The target, a MORN repeat variant from Bacteroidota: MIRVNENDPDLEYAGIDAGGGNMYNYKGEPFTGAIVDLYPNGDLRGLAEFRNGYTDGMQADYYANGQVKEQYYTKYNRMYDSYKFWAESGKLLIHVEHDKNGEVISRFIDKEKSI

The starting design, a 94-residue minibinder: RKREFSFRRQADRILQRLYLLGEFAAARAAGEASFPVRDSDDRPRRLIFDFLGPNEVQASLVPPDSTEPLDPDDPLAAILPIPALLRQLAPFLR

Co-folded model of the target and the binder:
């Protein structure tokens, strides 16, 4: 799977699909691969996987210290499997599980607020 | 340079967490909400959500001391549809 920087001049925003997900083209074609954005020092900050222009696969954010901040999985711009959100300390703050139909089957939210 | 991906990604992620934390309805009723964020250069900013109607919110990426949303045509403003965000999380936020 290719990784393309958000600043790549061949990457083009293609609007919002009916499900509210952002779409992208790369070199005039619906994008398949990963879009990344980086901290100023070159470390990974955000990652979004795409198939045929839609979010499909892993979606992730990272703290500057390299710890995962948020990670979830999509298919055709819709969440499935799991959603997780962590504090910078590595403490899991939010955990949602989805069934095979995309319905939420369990949820954990720590009382510590974090946006 | 367009920083549209990072801006849109952060706005979407904050709306998701606002909904998961049970704070979305209050923010929508107030008509506006704002949160500290960091821009693509890792500098402090404020993200302002302006609730335009039942199904739309505008996100504006502004300096940290600003209280005003941007013009909708500004490259640091984006219109986000609300119903797509809510569908996958709604059963547990009652």
């Amino acid at each position: 799977m290719i990784r393309v920087n958000e600043n790549d001049p061949d990457l083009e925003y293609a609007g919002i699909d009916a499900g509210g997900g952002n779409m992208y083209n790369y070199k005039g074609e619906p994008f398949t691969g990963a879009i990344v954005d980086l901290y100023p020092n070159g470390d990974l900050r955000g990652l979004a996987e795409f198939r045929n222009g839609y979010t499909d696969g892993m979606q992730a954010d990272y703290y500057a210290n390299g710890q995962v901040k948020e990670q979830y999985y999509t298919k055709y711009n819709r969440m499935y499997d799991s959603y997780k959100f962590w504090a910078e300390s590595g403490k899991l703050l939010i955990h949602v599980e989805h069934d095979k139909n995309g319905e939420v089957i369990s949820r954990f939210i720590d009382k510590e607020k974090s946006i | 340079r367009k920083r549209e991906f990072s801006f849109r990604r952060q706005a979407d992620r904050i709306l998701q967490r606002l909904y998961l934390l049970g704070e979305f309805a209050a923010a929508r009723a107030a008509g506006e909400a704002s949160f500290p964020v960091r821009d693509s250069d890792d500098r402090p900013r404020r993200l302002i959500f302006d609730f335009l109607g039942p199904n739309e919110v505008q996100a504006s990426l502004v300096p940290p001391d600003s209280t005003e949303p941007l013009d909708p045509d500004d490259p640091l403003a984006a219109i986000l549809p609300i119903p797509a965000l809510l569908r996958q999380l709604a059963p547990f936020l009652r």

The site lay across the target's β-strands and adjoining loops. Binder helix 1 ran from a largely nonpolar patch (target Y24, I35 and A48), past an acidic cluster (target D37, D61 and E70), to hydrophobic surface around target Y83, I94 and I115. Binder helix 3 lay near target G20, R78 and V104, while the binder's strands met target I16, P40, R45 and I115.

All structures and binding effects here were computed, and none has been tested by experiment. Each mutant was made from, and compared with, the best design so far, called the baseline.

## Mutant 1: P81F and Q88E

P81F in strand 4 and Q88E in helix 3 together gave no clear predicted change. The new phenylalanine rested against target I16, as the proline had. Binder Q88 had only grazed the target, whereas E88 met target N77 and formed a backbone-to-backbone hydrogen bond with target M79. Such a bond requires no particular side chain, and here it came with no net benefit. Neither edit was kept.

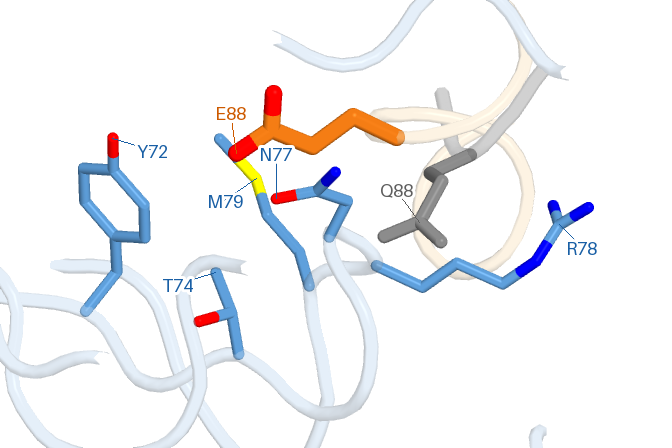
Q88E near target N77, R78 and M79, with the old binder laid onto the new pose; the old side chain is gray, the new one orange and target residues blue. Only one of the repeated predictions is pictured each time, with dashes for its possible hydrogen bonds; only those that persist from model to model count as bonds in the text.

## Mutant 2: E23L

E23L, in helix 2, caused a large predicted loss and was dropped. The glutamate had formed a salt bridge with target K113, and with leucine there, the binder could not be placed reliably. Losing the charge pair was a plausible cause, although an effect on the binder's own fold could not be excluded.

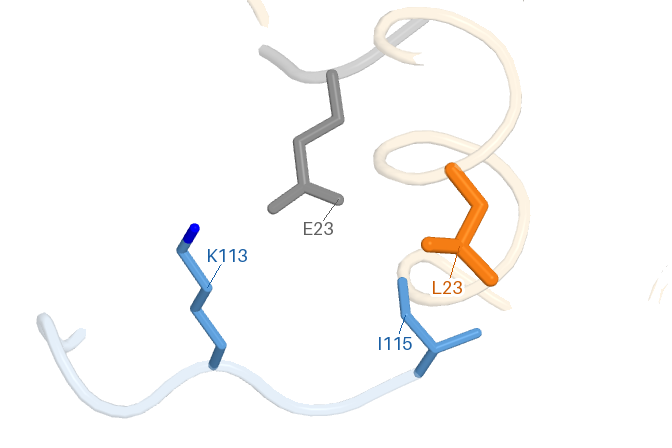
E23L beside target K113 and I115, with the mutant laid onto the earlier pose.

## Mutant 3: F92Y

With F92Y in helix 3, the modelled interface held level. The phenylalanine had lain against target V104 and R107. Tyrosine, which adds a hydroxyl to the same ring, retained those neighbors, reached target V96 and hydrogen-bonded to target H98 and R107. Binder R87 meanwhile lost its packing with target R78. The richer local contacts brought no overall advantage, and the baseline stood.

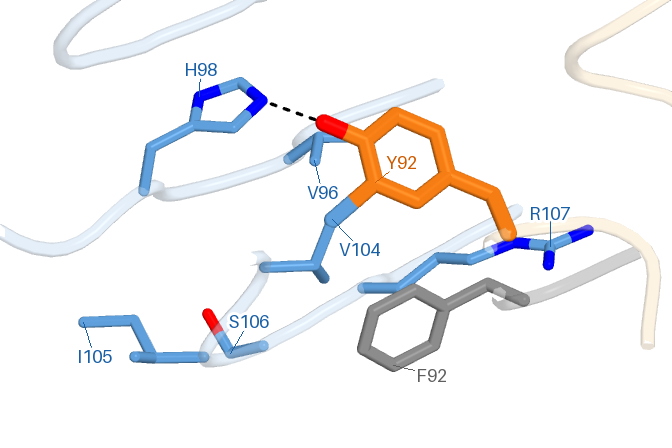
F92Y among target V96, H98, V104 and R107.

## Mutant 4: D41M

The loop edit D41M made little predicted difference and was set aside. Aspartate had brushed target P40 and R45, and methionine brushed only the proline. This peripheral position seemed to offer little surface against which to bury a hydrophobic side chain.

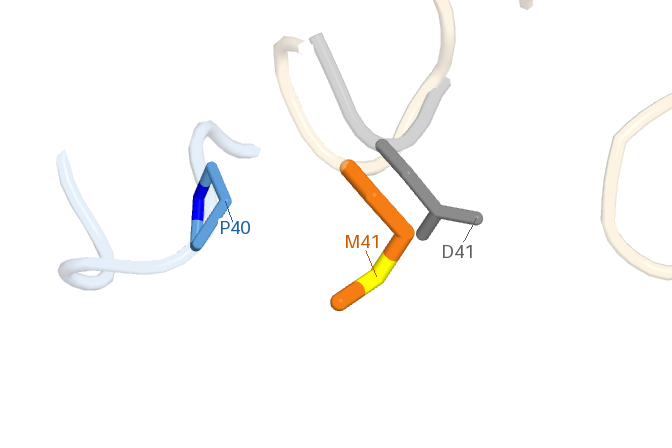
D41M near target P40.

## Mutant 5: K2L and R8F

Combining K2L in the N-terminal loop with R8F in helix 1 left predicted binding about the same. Binder K2 had scarcely reached target N7, while binder R8 had leaned on target Y13 and hydrogen-bonded to it. Neither replacement made lasting contact, suggesting that this hydrogen bond was dispensable. The baseline was unchanged.

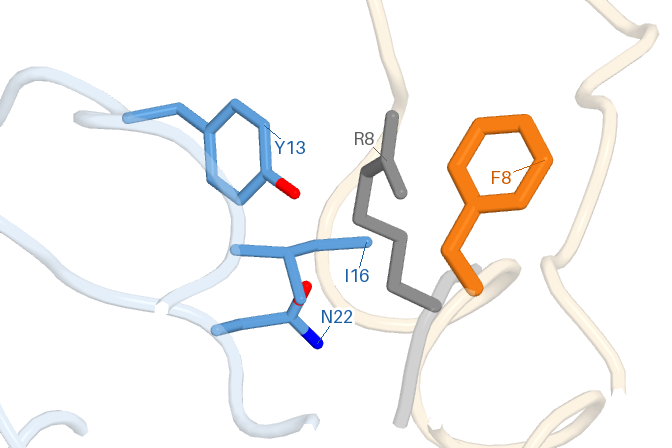
R8F near target Y13, I16 and N22.

## Mutant 6: Q88H

Q88H in helix 3 produced neither a predicted gain nor a loss, and was not retained. Histidine replaced the glutamine's glancing contacts with a hydrogen bond to the backbone of target N77. Polar groups give up bonds to water when they pair, which may explain why the new bond counted for little.

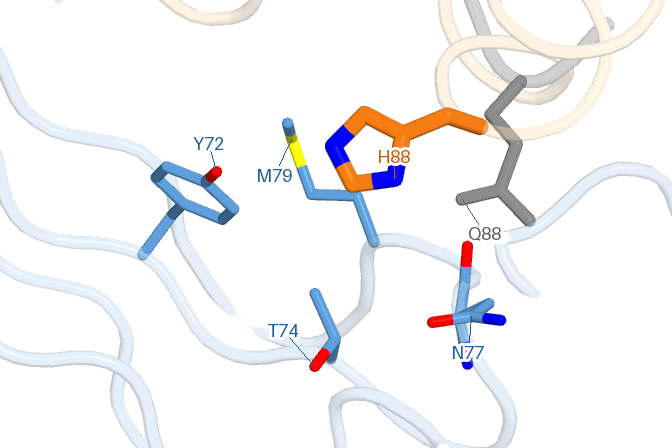
Q88H near target N77 and M79, with the old binder laid onto the new pose.

## Mutant 7: R13Y and R87E

The modelled interface deteriorated sharply with R13Y in helix 1 and R87E in helix 3, and both were discarded. Binder R13 had formed salt bridges with target D61 and E70 and a hydrogen bond with target Y72. Binder R87 had sat beside the like-charged target R78.

The mutant had no dependable binding pose. Glutamate should suit a neighboring arginine, whereas a neutral tyrosine cannot balance an acidic cluster, so R13Y was the likelier cause. Neither edit was tested alone, however.

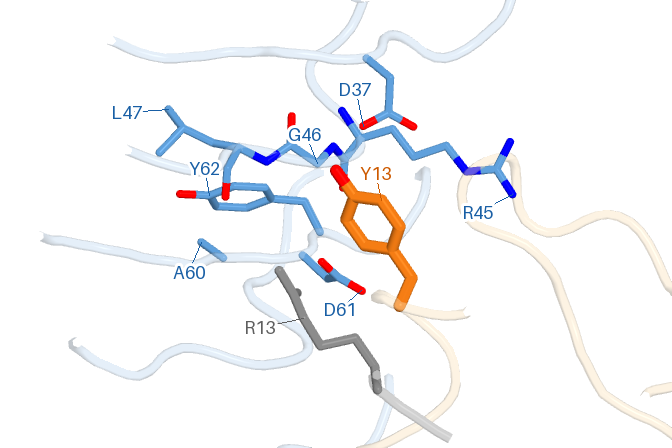
R13Y near target D37, R45 and D61, with the mutant laid onto the earlier pose.

## Mutant 8: F5Y and F92Y

F5Y in helix 1, paired with F92Y in helix 3, was roughly neutral for predicted binding. Binder Y5 stayed against target E6, Y24, I35 and D37 but lost the phenylalanine's contacts with target A48 and F50, perhaps because a hydroxyl suited that nonpolar surface poorly. Binder Y92 only skimmed target M79, unlike in mutant 3, so its placement appeared variable. Neither edit went forward.

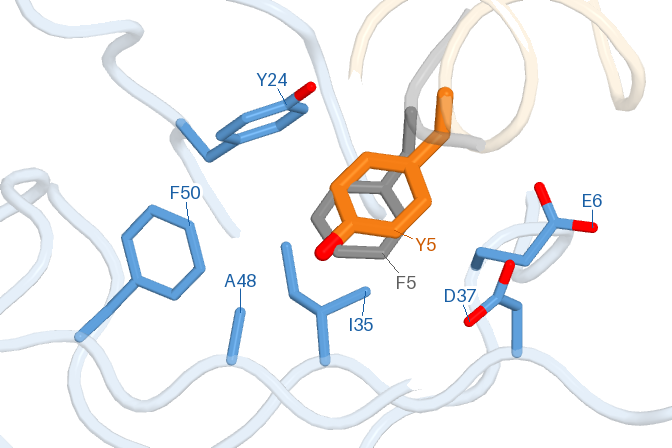
F5Y among target Y24, I35, D37, A48 and F50.

## Mutant 9: Q88R

Q88R in helix 3 brought a predicted gain and entered the baseline. Where glutamine had made only marginal contact, arginine formed a backbone-to-backbone hydrogen bond with target M79. Binder F92 also met that methionine, and binder Q16 engaged target E70 and Y72.

The same backbone bond had appeared without benefit in mutant 1, so it was an incomplete explanation. A long, positive side chain may have seated helix 3 better than glutamine, glutamate or histidine did.

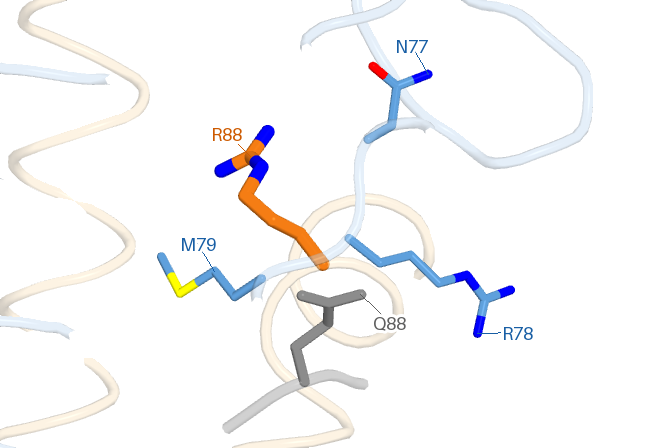
Q88R beside target N77, R78 and M79, with the old binder laid onto the new pose.

## Mutant 10: R3G and F92Y

The modelled interface improved when R3G in the N-terminal loop accompanied F92Y in helix 3, and both were carried forward. Binder R3 had made no stable contact, while glycine lightly touched target E6 and N7. In the baseline, binder F92 had spread across target M79, Y80, Y83, V96 and H98; tyrosine settled mainly on target M79 and H98. Elsewhere, binder L21 reached target I109.

F92Y had been neutral before, which hinted at a role for the small, flexible glycine, but the background had since changed and the credit belonged to the pair.

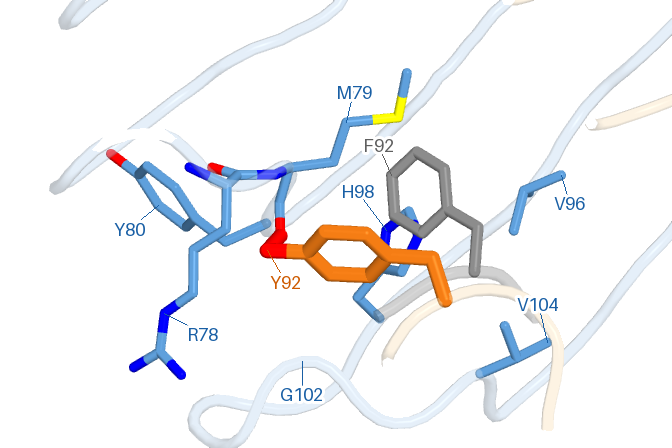
F92Y near target M79, Y80, V96 and H98.

## Mutant 11: P91K

Predicted binding hardly moved with P91K in helix 3. Proline had grazed target G102 and E103, and lysine similarly grazed target H98 and G102, forming no salt bridge with the nearby glutamate. The position appeared to contribute little, and proline stayed.

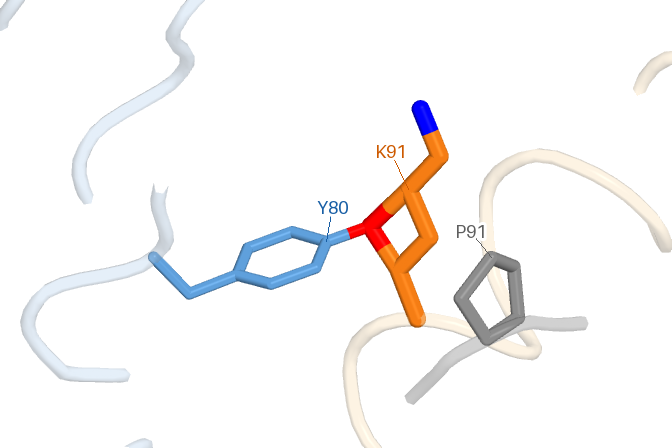
P91K near target Y80.

## Mutant 12: G3K

A predicted loss followed G3K in the N-terminal loop, so glycine remained. Lysine gave up the light contacts with target E6 and N7, and binder L21 parted from target I109, reversing changes seen in mutant 10. Like the original arginine, lysine found no lasting partner. The loop may have benefited from glycine's flexibility, or from the absence of a long, positive side chain.

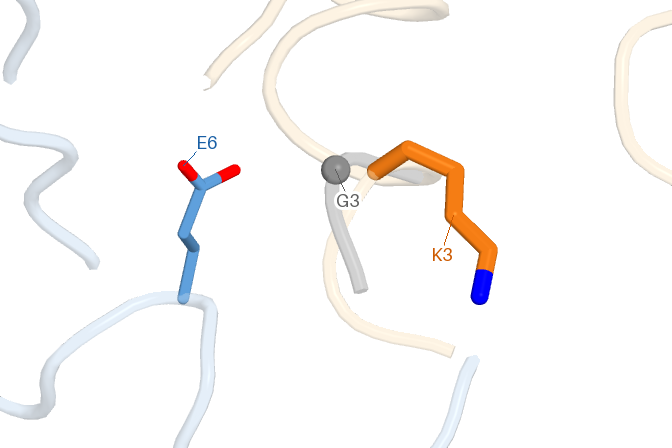
G3K near target E6.

## Mutant 13: L20I and L80Y

L20I in helix 1 and L80Y in strand 4 yielded a predicted gain, and this mutant became the baseline. Isoleucine sat against target Y83, as leucine had. Binder Y80 made full contact with target I16, which the leucine had scarcely reached, and binder R88 gained a hydrogen bond to the backbone of target G20. The broader ring plausibly covered more nonpolar surface, although the two edits were not separated.

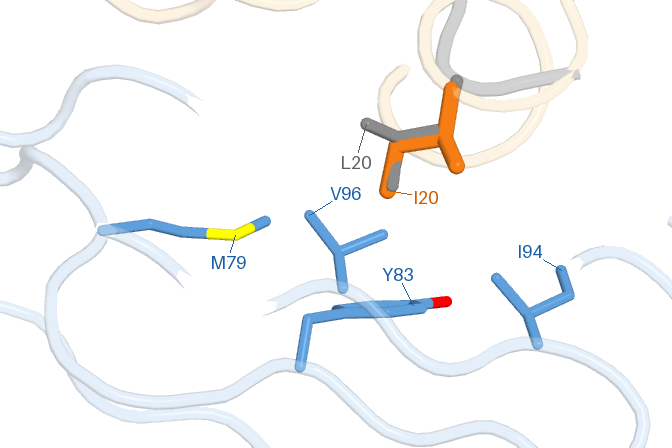
L20I among target M79, Y83, I94 and V96.

## Mutant 14: Q16Y and D39W

Together, Q16Y in helix 1 and D39W in strand 1 led to a large predicted loss and were rejected. Binder Y16 still touched target M79 but lost the glutamine's hydrogen bond and packing with target Y72. Binder W39 lost the backbone hydrogen bond to target R45 and removed a negative charge near that arginine. Bulky rings probably fitted one or both polar sites poorly.

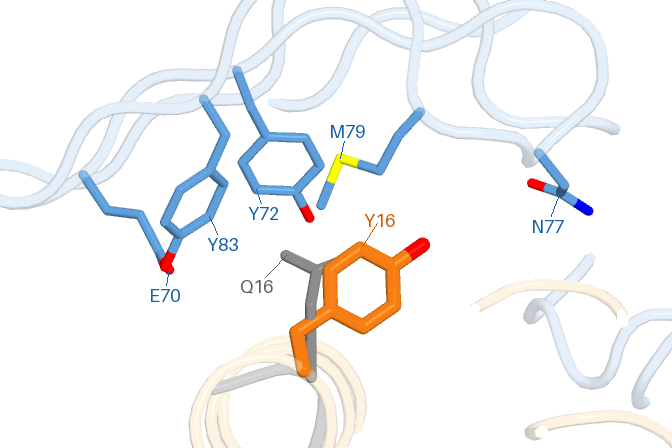
Q16Y near target E70, Y72 and M79.

## Mutant 15: F35D

With F35D in strand 1, the modelled interface deteriorated, and the edit was dropped. Phenylalanine had rested on target I115. Aspartate made no persistent contact, and binder I14 also lost hold of that isoleucine. A short, charged side chain likely disrupted the hydrophobic cluster that received the end of the target chain.

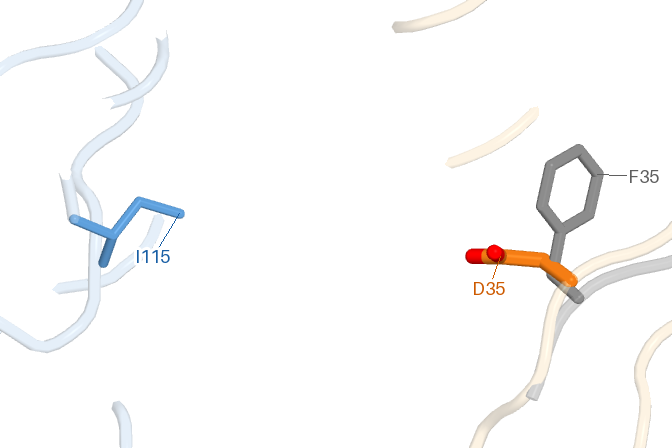
F35D beside target I115.

## Mutant 16: Y19F

Y19F in helix 1 gave a predicted gain and joined the baseline. Neither ring contacted the target consistently, so direct contacts did not explain the result. The adjacent binder I20 gained a backbone hydrogen bond to target R107, while some contacts elsewhere lapsed. Removing the hydroxyl may have adjusted packing within the binder.

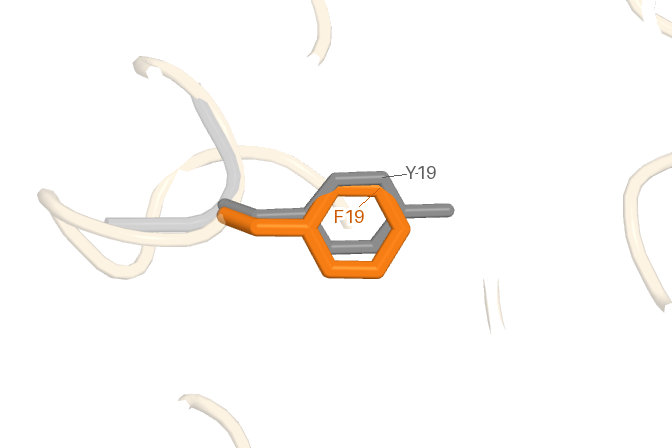
Y19F, with no target residue close enough to be drawn.

## Mutant 17: F35V and S40Q

F35V in strand 1 and the loop edit S40Q left the modelled interface on a par with the baseline, and neither was adopted. Valine preserved the contact with target I115 that aspartate had lost, suggesting that nonpolar character mattered more than an aromatic ring. Glutamine, like serine, only skirted target E6, L38, P40 and R45.

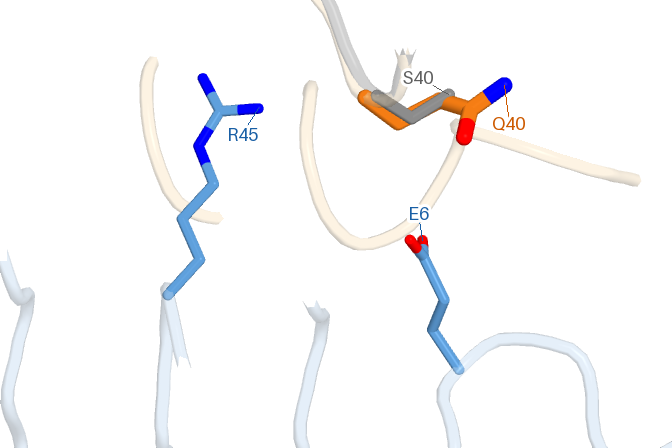
S40Q near target E6 and R45.

## Mutant 18: D42E and R88K

No appreciable predicted change came from D42E in strand 2 with R88K in helix 3, so the baseline stood. The longer glutamate kept contact with target P40, reached target Y39 and formed a salt bridge with target R45. Lysine lay against target M79 but lost the arginine's hydrogen bond to the backbone of target G20. These charge-preserving edits may have offset each other, or each may have mattered little.

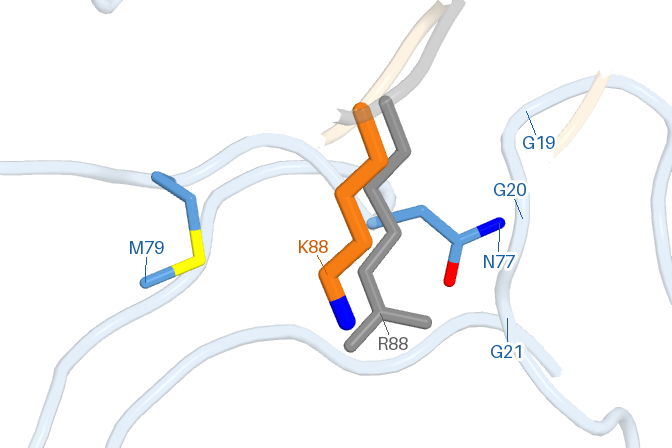
R88K near target G20, N77 and M79.

## The resulting design

The best design overall was mutant 16, a large predicted gain over the start, with a confidently modelled interface. It carried R3G, Y19F, L20I, L80Y, Q88R and F92Y.

Its sequence: RKGEFSFRRQADRILQRLFILGEFAAARAAGEASFPVRDSDDRPRRLIFDFLGPNEVQASLVPPDSTEPLDPDDPLAAIYPIPALLRRLAPYLR

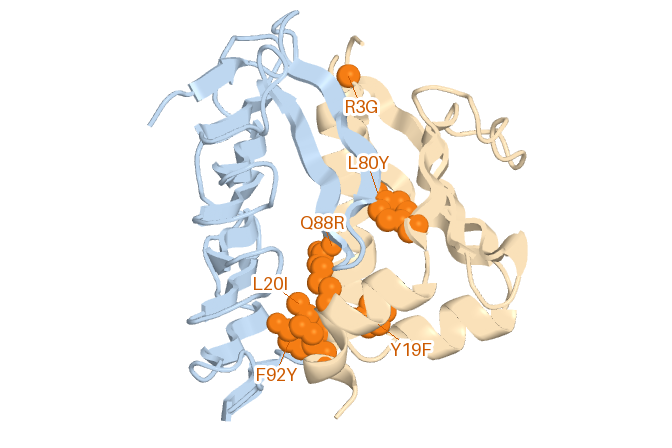
The final complex, with the target pale blue, the binder pale orange and side chains that differ from the start as orange spheres.

## What the predictions favored

At the center, the predictions favored a helix that matched the target's acidic cluster: binder R9, R13 and R17 faced target D37, D61 and E70, and binder Q16 hydrogen-bonded to target Y72. Of those arginines, only R13 was edited, and only in a pair. Nonpolar side chains flanked this center, with binder F5 near target Y24 and I35, binder I20 on target Y83, and binder I14, L18, L21 and F35 around target I115.

Farther out, the favored binder had a long, positive residue at 88, an aromatic ring at 92 near target M79 and H98, and tyrosine at 80 against target I16. Glycine at 3 and phenylalanine at 19 were preferred despite little or no direct contact.

The predictions argued against a charge at binder position 35, lysine at 3 and leucine in place of E23, although that glutamate's salt bridge was not among the final contacts. On the evidence of paired edits, they also disfavored aromatic replacements for binder R13, Q16 and D39. Extra hydrogen bonds at the rim often changed little, while every large predicted loss involved giving up an existing polar interaction.